# Designing a minibinder against a bacterial glutathione S-transferase

A surface that mixes positive charges with nonpolar patches poses an awkward chemical problem. Covering the nonpolar parts releases water, but covering a charge is costly unless something replaces the water it loses. This site on a glutathione S-transferase from Pseudomonadota presented such a mixture, with arginines and a lysine set among prolines, valines, leucines and a methionine. Every structure and outcome here reflects a computer model's assessment of the interface, and none was measured in a lab.

Target sequence: MQLIYSATSPYARKVRMLVIEKGLTDRVEVVIANPLLDPPELLAANPLAKVPALIVEPGFTLFDSPLLCAYLDSLCGPRLIPEAGPERWQVLRREALADGITDAAVSSVMEGRRIESQRSPEWLMRWRSAILRGVVELEKEADPLGARFDLGAIAAAAALAYLDFRLPQIDWRAQAPGLSAWLEAVRGRESFAVTVPPAA

Starting binder, 73 residues: MSERDERAVREMEDLIRRGEVNLVDSVMEHHGLTPSELARVARETDSPLVQAHKAEIYDILDDYFFVYGDAPR

A model of the two together, with the target as the first chain:
């Protein structure tokens, strides 16, 4: 299988971290797609021309990071998404919360790259507020995050690492000392270390 | 390089001189360039100013690529 990957995408990083945590690296080839390469394969893998995308086999492709994670998790045990019960929905809810933080962060980064007259100060404030509220909610879950490195934890690590990478001016640690300590422990994991984006 | 590409280089130079290289997406929009096309222009230009900021330009274009794909603005 081929994972179409971008080194700066937090969504792609989440999927690649799951691949590594599942021990699937021998089954999933990482294919770098960036503007320096001519990426004709991306349109074949995803009609929306976005990363991440997974080519499972010729004629069968999947895209959007939650679907990729669910599919890859289903290929072998132990499951990082519980198969049933309330724990399943708690993990998926935590992924959705973390992905929502990531979405607000990406929107903030892209808005900041617009010409100043086209920027919305109101939306920048709304996204920053959503990020910080999301971090506060995730902080309430610091103990479960420390107990098991499941899909919810992977998504949280990718989201918080993206804040550090692209929005270092957002002092999320001030409101989340438990997450801060947890993320320092996560830095020792191979899946996190191997997927650090190139220095800016 | 084409006339379009040369205009794109001059706009990138102007942004760099103003300390506004984060706005390189406006160059894509003004000239109908994809992230890959503007990356190629930045790589191939003889402009010393663009070459000195190439890494930052690529970093910004990489963000556009994963968010919007490789389509013209």
């Amino acid at each position: 299988m081929q994972l179409i990957y971008s080194a700066t995408s937090p969504y792609a990083r989440k999927v690649r971290m799951l691949v590594i945590e599942k021990g699937l690296t021998d089954r999933v080839e990482v294919v770098i797609a960036n503007p320096l390469l001519d990426p004709p394969e991306l349109l074949a893998a995803n009609p929306l021309a976005k990363v991440p995308a997974l080519i499972v086999e010729p004629g069968f492709t999947l895209f959007d990071s939650p679907l990729l994670c669910a599919y890859l998790d289903s290929l072998c045990g132990p499951r990082l998404i519980p198969e049933a019960g309330p724990e399943r929905w708690q993990v998926l809810r935590r992924e959705a919360l973390a992905d929502g933080i990531t979405d607000a962060a990406v929107s903030s980064v892209m808005e900041g790259r617009r010409i100043e007259s086209q920027r919305s100060p109101e939306w920048l404030m709304r996204w920053r507020s959503a990020i910080l509220r999301g971090v506060v909610e995730l902080e309430k879950e610091a103990d479960p995050l420390g107990a098991r490195f499941d899909l919810g934890a992977i998504a949280a690590a990718a989201a918080l690492a993206y804040l550090d990478f692209r929005l270092p001016q957002i002092d999320w640690r001030a409101q989340a000392p438990g997450l801060s300590a947890w993320l320092e422990a996560v830095r020792g994991r191979e899946s996190f270390a191997v997927t650090v984006p190139p220095a800016a | 390089m084409s006339e379009r590409d040369e205009r794109a280089v001059r706009e990138m130079e102007d942004l760099i001189r103003r300390g506004e290289v984060n706005l390189v997406d406006s160059v894509m929009e003004h000239h109908g360039l994809t992230p890959s096309e503007l990356a190629r222009v930045a790589r191939e230009t003889d402009s010393p100013l663009v070459q000195a900021h190439k890494a930052e330009i690529y970093d910004i274009l990489d963000d556009y690529f994963f968010v919007y794909g490789d389509a013209p603005r």

The starting binder made most of its contacts through helix 4, between Asp59 and Tyr68, with a further contribution from Leu23 in a loop. Each variant was made from the best design so far, called the baseline, and compared with it. Target residues are marked as such, and all others belong to the binder.

## 1. Phe66→Asp

Phe66→Asp was far inferior by the score. On helix 4, the phenyl ring had occupied a pocket formed by target Thr8, Ser9, Pro10, Tyr11, Val51 and Val106. With aspartate there, the binder could not be placed reliably. A short carboxylate would probably leave much of this pocket empty while paying to shed its water.

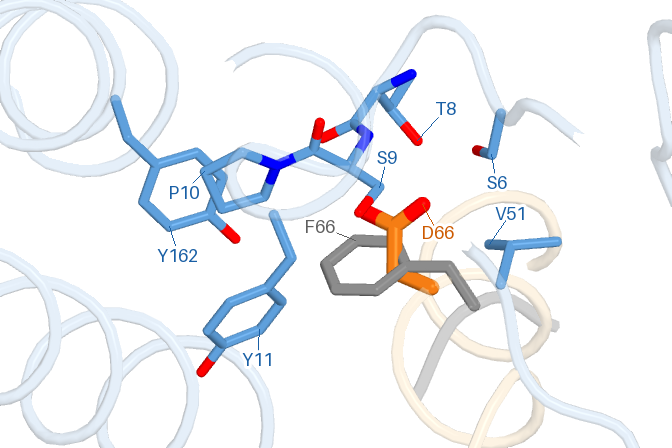
Phe66→Asp overlaid on the baseline pose, with the old side chain gray, the new one orange, and target residues including Pro10, Tyr11 and Val51 blue. These views use one predicted model apiece and draw its polar contacts as dashes; only those that persist from model to model count as bonds in the text.

## 2. Leu23→Arg, Tyr58→Ile, Val67→Trp

Combining Leu23→Arg, Tyr58→Ile and Val67→Trp gave a far inferior score and no dependable pose. Leu23 had rested against target Arg114 and Ile115, while Tyr58 had no consistent partner. Val67 had touched target Val106 and Met110 and made a backbone hydrogen bond to target Lys50. Charge repulsion at 23 and crowding at 67 were both plausible, but could not be separated.

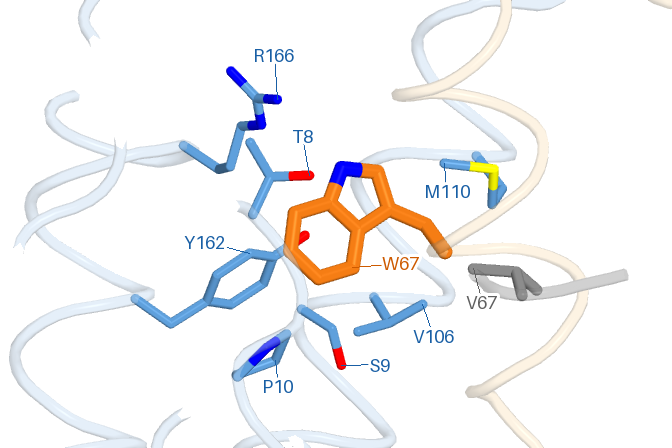
Val67→Trp with target residues including Val106, Met110 and Tyr162.

## 3. Leu23→Asp, Phe65→Ser, Phe66→Leu

The variant carrying Leu23→Asp, Phe65→Ser and Phe66→Leu was inferior by the score. Phe65 had lain against target Ala33, Asn34 and Leu42, so this set replaced two adjacent interface rings as well as the loop leucine. The docking became uncertain, perhaps through the combined loss of nonpolar surface.

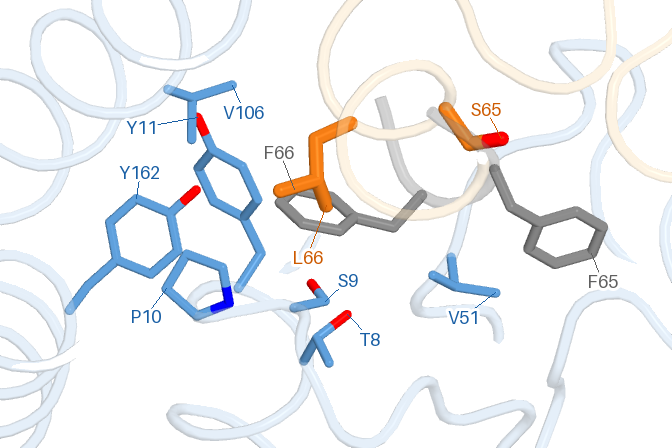
Phe66→Leu and Phe65→Ser with target residues including Pro10, Tyr11 and Val51.

## 4. Asp25→Tyr, Ser26→Ile, Val67→Arg

Asp25→Tyr, Ser26→Ile and Val67→Arg together scored as inferior to the baseline. On helix 2, Asp25 had only grazed target Arg113, and Ser26 had made no lasting contact. No trustworthy complex emerged. Putting a long cation where valine had met target Val106 and Met110 was a possible cause, though it was not tested alone.

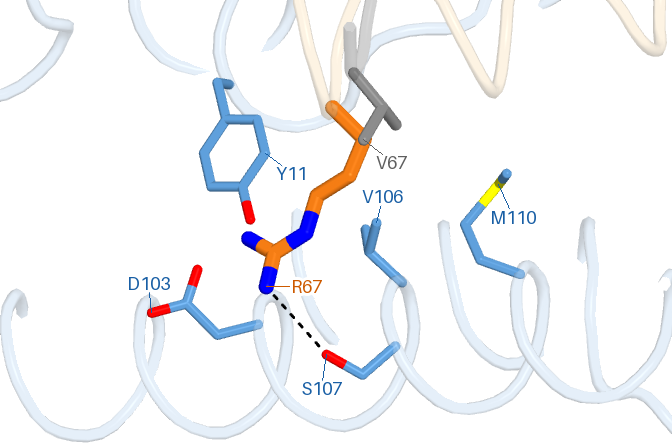
Val67→Arg with target Tyr11, Asp103, Val106, Ser107 and Met110.

## 5. Leu61→Ile, Asp63→Gln, Asp70→Leu

With Leu61→Ile, Asp63→Gln and Asp70→Leu, the score was far inferior and the pose unresolved. Leu61 had lacked a regular partner, and Asp70, in the loop after helix 4, had merely brushed target Pro39 and Ala49. Asp63, however, had formed salt bridges with both target Arg113 and Arg166. Neutral glutamine cannot do that, making it the likeliest contributor.

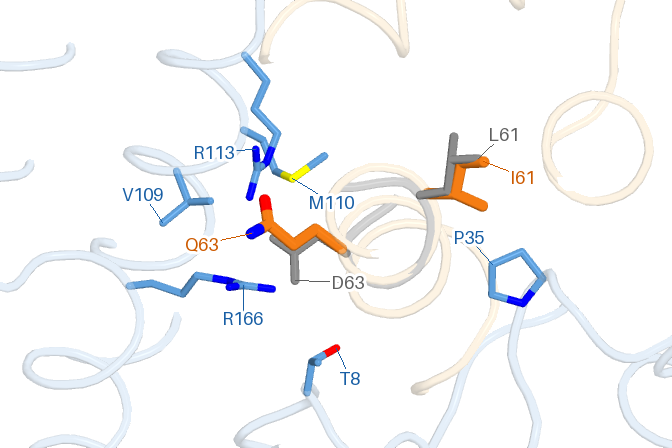
Asp63→Gln and Leu61→Ile overlaid on the baseline pose, with target residues including Pro35, Arg113 and Arg166.

## 6. Leu23→Glu

On its own, Leu23→Glu proved inferior by the score. An acid might seem a natural partner for target Arg114, yet the binder no longer had a well-defined placement. Leucine had probably been using the hydrocarbon stem of that arginine together with target Ile115, a surface poorly suited to a carboxylate.

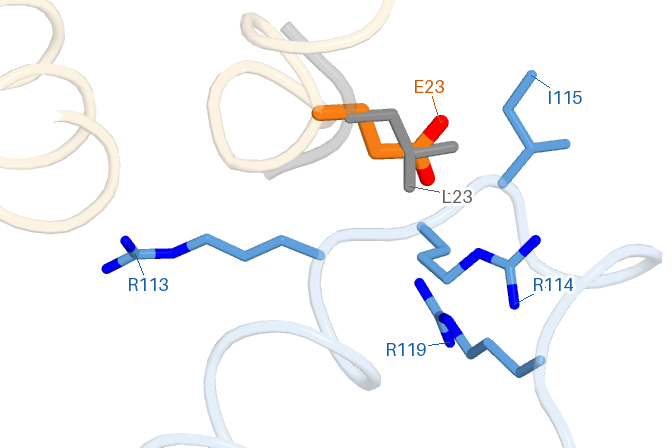
Leu23→Glu with target Arg113, Arg114, Ile115 and Arg119.

## 7. Phe65→Lys

Phe65→Lys left the score essentially unchanged. The ring's packing against target Ala33, Asn34 and Leu42 gave way to a hydrogen bond from lysine to the backbone of target Asn34, and binder Arg43 gained contact with target Leu36. These changes may have offset each other. The mutation was not kept.

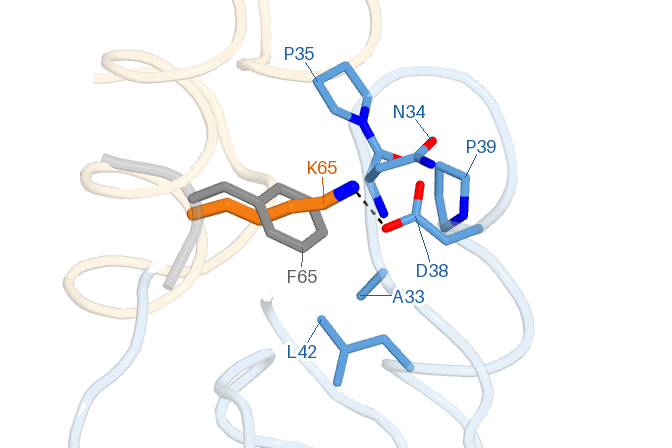
Phe65→Lys with target residues including Ala33, Asn34 and Leu42.

## 8. Tyr68→Val

Tyr68→Val scored about level with the baseline. Tyrosine had leaned on target Met110, whereas valine only skimmed target Leu48 and Lys50. Binder Asp63 picked up a contact with that methionine, possibly compensating. The large ring appeared dispensable, and the starting design remained the baseline.

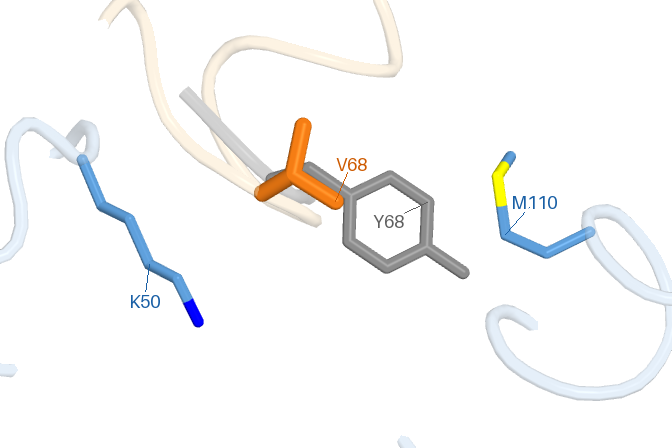
Tyr68→Val with target Lys50 and Met110.

## 9. Tyr58→Phe, Asp62→Gln, Phe65→Tyr

The helix 4 mutations Tyr58→Phe, Asp62→Gln and Phe65→Tyr were jointly superior by the score. Phe58 settled against target Leu36, where tyrosine had found no steady partner. Gln62 kept the contact with target Thr8 and added target Pro35. Tyr65 retained target Ala33 and Leu42 while trading target Asn34 for the same proline.

Broader coverage of this largely nonpolar target loop may have outweighed the loss of the Val67 backbone hydrogen bond to target Lys50. No single mutation could be credited, and all three entered the baseline.

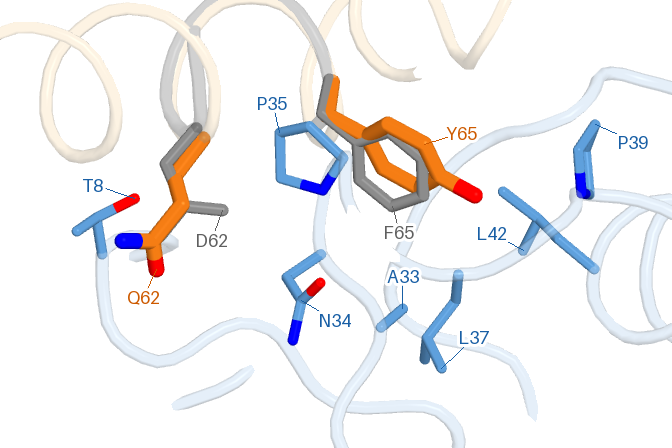
Phe65→Tyr and Asp62→Gln with target residues including Thr8, Ala33, Pro35 and Leu42.

## 10. Asp25→Leu

Asp25→Leu earned a superior score and was carried forward. Aspartate had made only glancing contact with target Met110 and Arg113, while leucine packed against that arginine. Since the acid had formed no salt bridge, exchanging it for a nonpolar side chain probably gained packing at little cost.

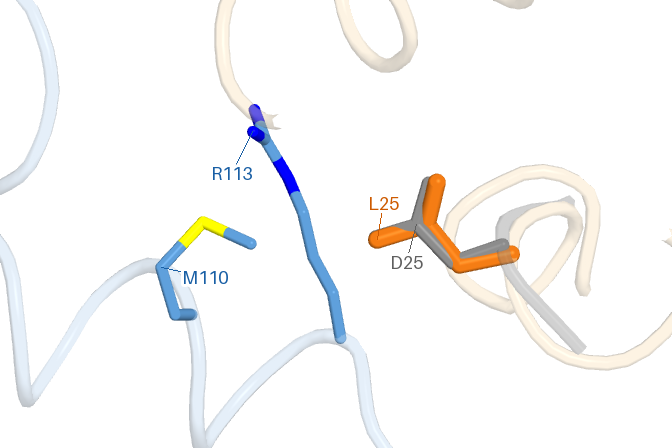
Asp25→Leu with target Met110 and Arg113.

## 11. Pro35→Tyr, Ala39→Met, Leu61→Ile

Binder mutations Pro35→Tyr, Ala39→Met and Leu61→Ile made a variant far inferior by the score. On helix 3, Tyr35 preserved the contact with target Pro35, and Met39 pressed against target Pro35 and Leu36, which alanine had scarcely reached. Binder Asn22 also gained a hydrogen bond to the backbone of target Gly112.

Helix 4, however, lost contacts: Phe58 with target Leu36, Asp59 with target Ala200, Gln62 with target Asn34, and the faint one between position 61 and target Pro35. Added bulk on helix 3 may have disturbed the seating of helix 4, although no mutation was isolated.

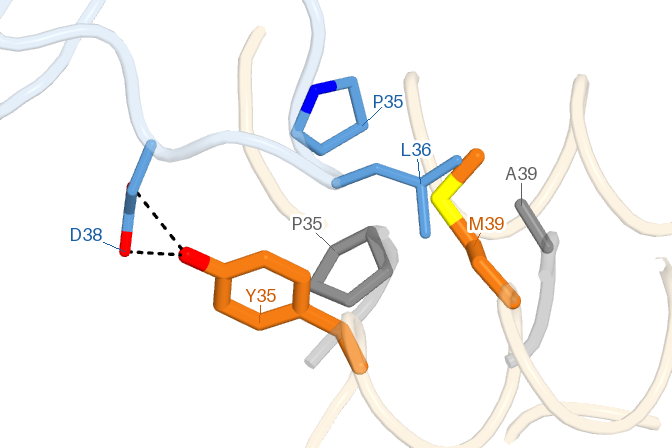
Binder Ala39→Met and Pro35→Tyr with target Pro35, Leu36 and Asp38.

## 12. Leu23→Asp, Ser26→Trp, Asp63→Tyr

Leu23→Asp, Ser26→Trp and Asp63→Tyr produced a far inferior score, with no credible docking. In the baseline, Leu23 had packed against target Arg113 and Ile115, and Ser26 had lightly touched the latter. Asp63 had hydrogen bonded to target Thr8 besides making its salt bridges. Removing both the loop's nonpolar group and this polar network offered a reasonable explanation.

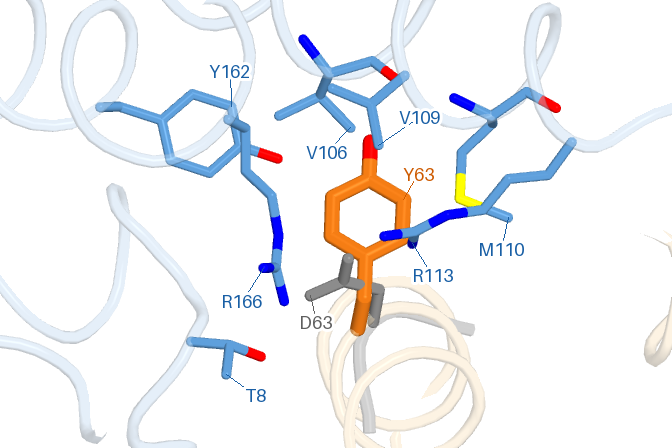
Asp63→Tyr overlaid on the baseline pose, with target residues including Thr8, Arg113 and Arg166.

## 13. Ala55→Ile

Ala55→Ile came out inferior by the score. Either side chain at this helix 4 position only just reached target Ala200. Elsewhere, binder Ser36 and Ala39 gained packing against target Pro35, as did Tyr65 against target Asn34. The contacts did not explain the decline.

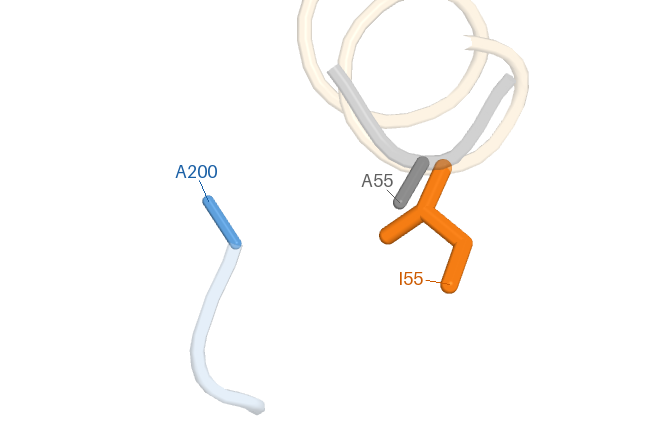
Ala55→Ile with target Ala200.

## 14. Asp63→Ala

Asp63→Ala was far inferior to the baseline by the score, and its placement was unreliable. A methyl group can neither pair with target Arg113 and Arg166 nor hydrogen bond to target Thr8. Because alanine adds no bulk and suits helices well, this single mutation pointed to the missing carboxylate as the cause.

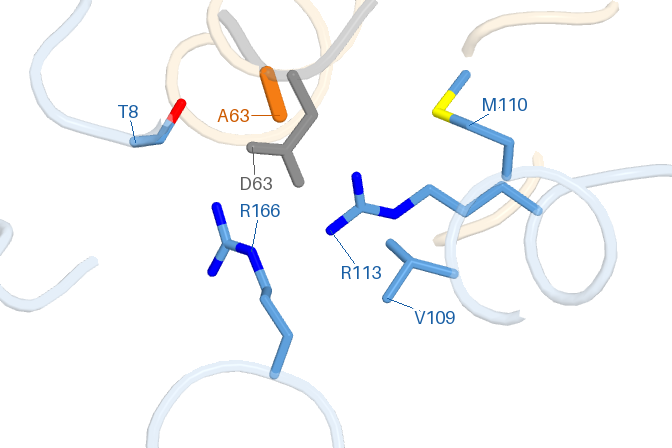
Asp63→Ala overlaid on the baseline pose, with target residues including Thr8, Arg113 and Arg166.

## 15. Asp63→Arg

Reversing the charge with Asp63→Arg yielded a far inferior score and no settled pose. The mutation removed the acid between target Arg113 and Arg166 and introduced a cation that they would be expected to repel. The alanine result suggested that losing the acid was already enough.

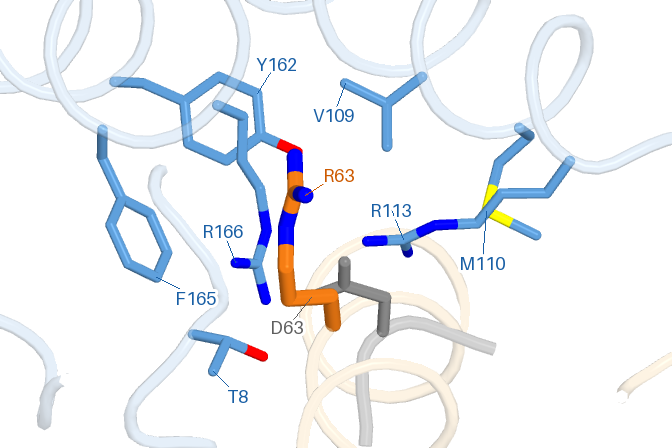
Asp63→Arg overlaid on the baseline pose, with target residues including Arg113, Tyr162 and Arg166.

## 16. Leu23→Val

Leu23→Val was superior by the score and joined the baseline. Leucine had contacted target Arg113 and Ile115. Valine kept both and added target Arg114, while binder Ala39 gained packing against target Leu36. The shorter, branched side chain may have let the loop fit more closely while staying nonpolar, unlike the glutamate tried earlier.

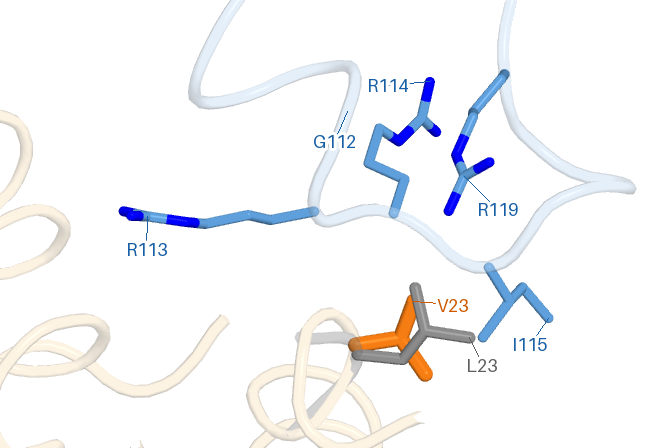
Leu23→Val with target residues including Arg113, Arg114 and Ile115.

## 17. Asp63→Trp, Tyr65→Trp, Val67→Glu

For Asp63→Trp, Tyr65→Trp and Val67→Glu, the score was far inferior, and the complex could not be modelled with confidence. Tyr65 had covered target Ala33, Pro35, Pro39, Leu42 and Val51, and Val67 had sat against target Met110. Losing the Asp63 salt bridges could have accounted for the result, so little could be inferred about the other mutations.

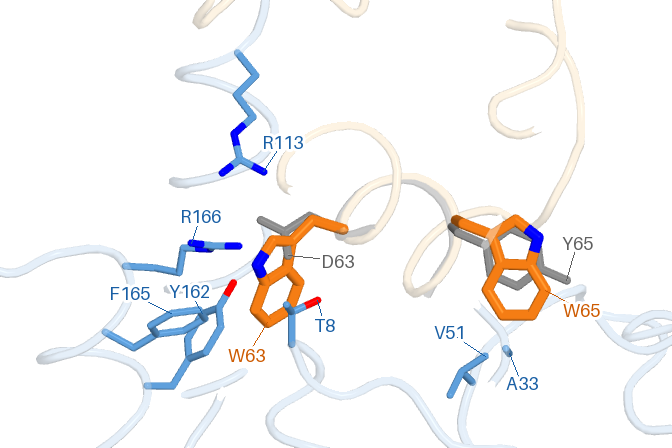
Asp63→Trp and Tyr65→Trp overlaid on the baseline pose, with target residues including Ala33, Val51, Arg113 and Arg166.

## 18. Phe66→Trp

Phe66→Trp was comparable to the baseline by the score. Tryptophan kept phenylalanine's pocket contacts and its main-chain hydrogen bond with target Val51, adding packing against target Ser6 and a hydrogen bond to target Thr8. Meanwhile, Gln62 lost contact with target Asn34. The pocket seemed to accept a larger ring without net benefit, and phenylalanine stayed.

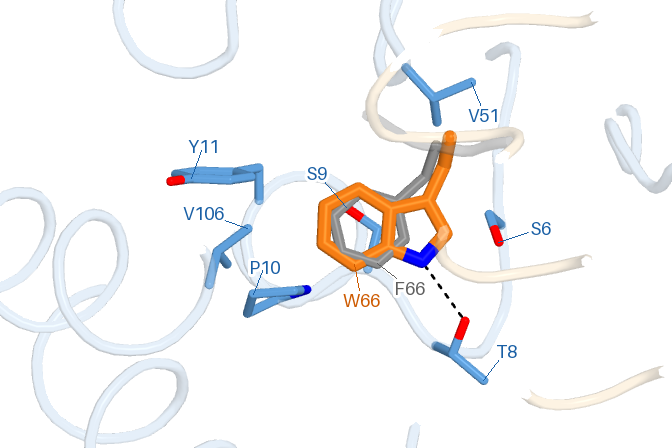
Phe66→Trp with target residues including Ser6, Thr8, Tyr11 and Val51.

## The resulting design

The best design was variant 16, carrying Leu23→Val, Asp25→Leu, Tyr58→Phe, Asp62→Gln and Phe65→Tyr. It was far superior to the start by the score, and its interface was predicted with confidence.

Final sequence: MSERDERAVREMEDLIRRGEVNVVLSVMEHHGLTPSELARVARETDSPLVQAHKAEIFDILQDYYFVYGDAPR

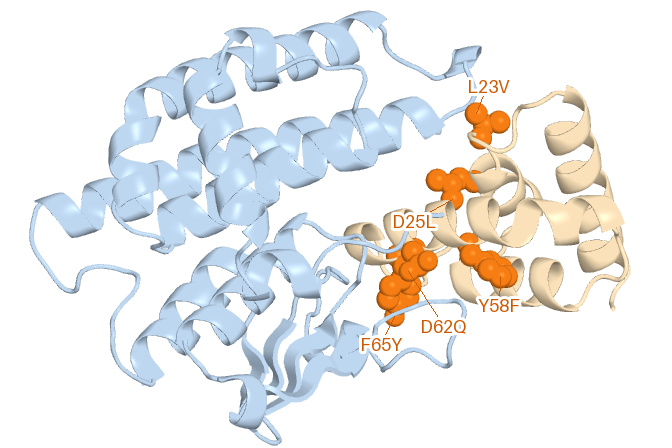
The whole final complex, with the target pale blue, the binder pale orange, and side chains that differ from the start as orange spheres.

## What this target wants from a binder

The predictions favored two anchors on helix 4. One was aspartate at 63, pairing with target Arg113 and Arg166. The other was an aromatic ring at 66, either phenylalanine or tryptophan, in the pocket around target Pro10, Tyr11 and Val51. Asp59, Ile60 and Tyr64 also lined the interface but were never varied.

Near target Arg113 to Ile115, the predictions preferred nonpolar side chains, valine at 23 and leucine at 25, despite the neighboring positive charges. Along the target loop from Ala33 to Leu36, they favored Phe58, Gln62 and Tyr65 as a set. There was some latitude, since the starting design tolerated lysine at 65 or valine at 68.

The clearest things to avoid, by these predictions, were removing the acid at 63 and introducing one at 23 or 66. Isoleucine at 55 was also disfavored. Large or charged residues at 67 and extra bulk on helix 3 deserved caution, though they appeared only alongside other mutations. Overall, the models favored an acid where it could form salt bridges with the target's arginines, and well-fitted nonpolar side chains where the binder lay alongside them.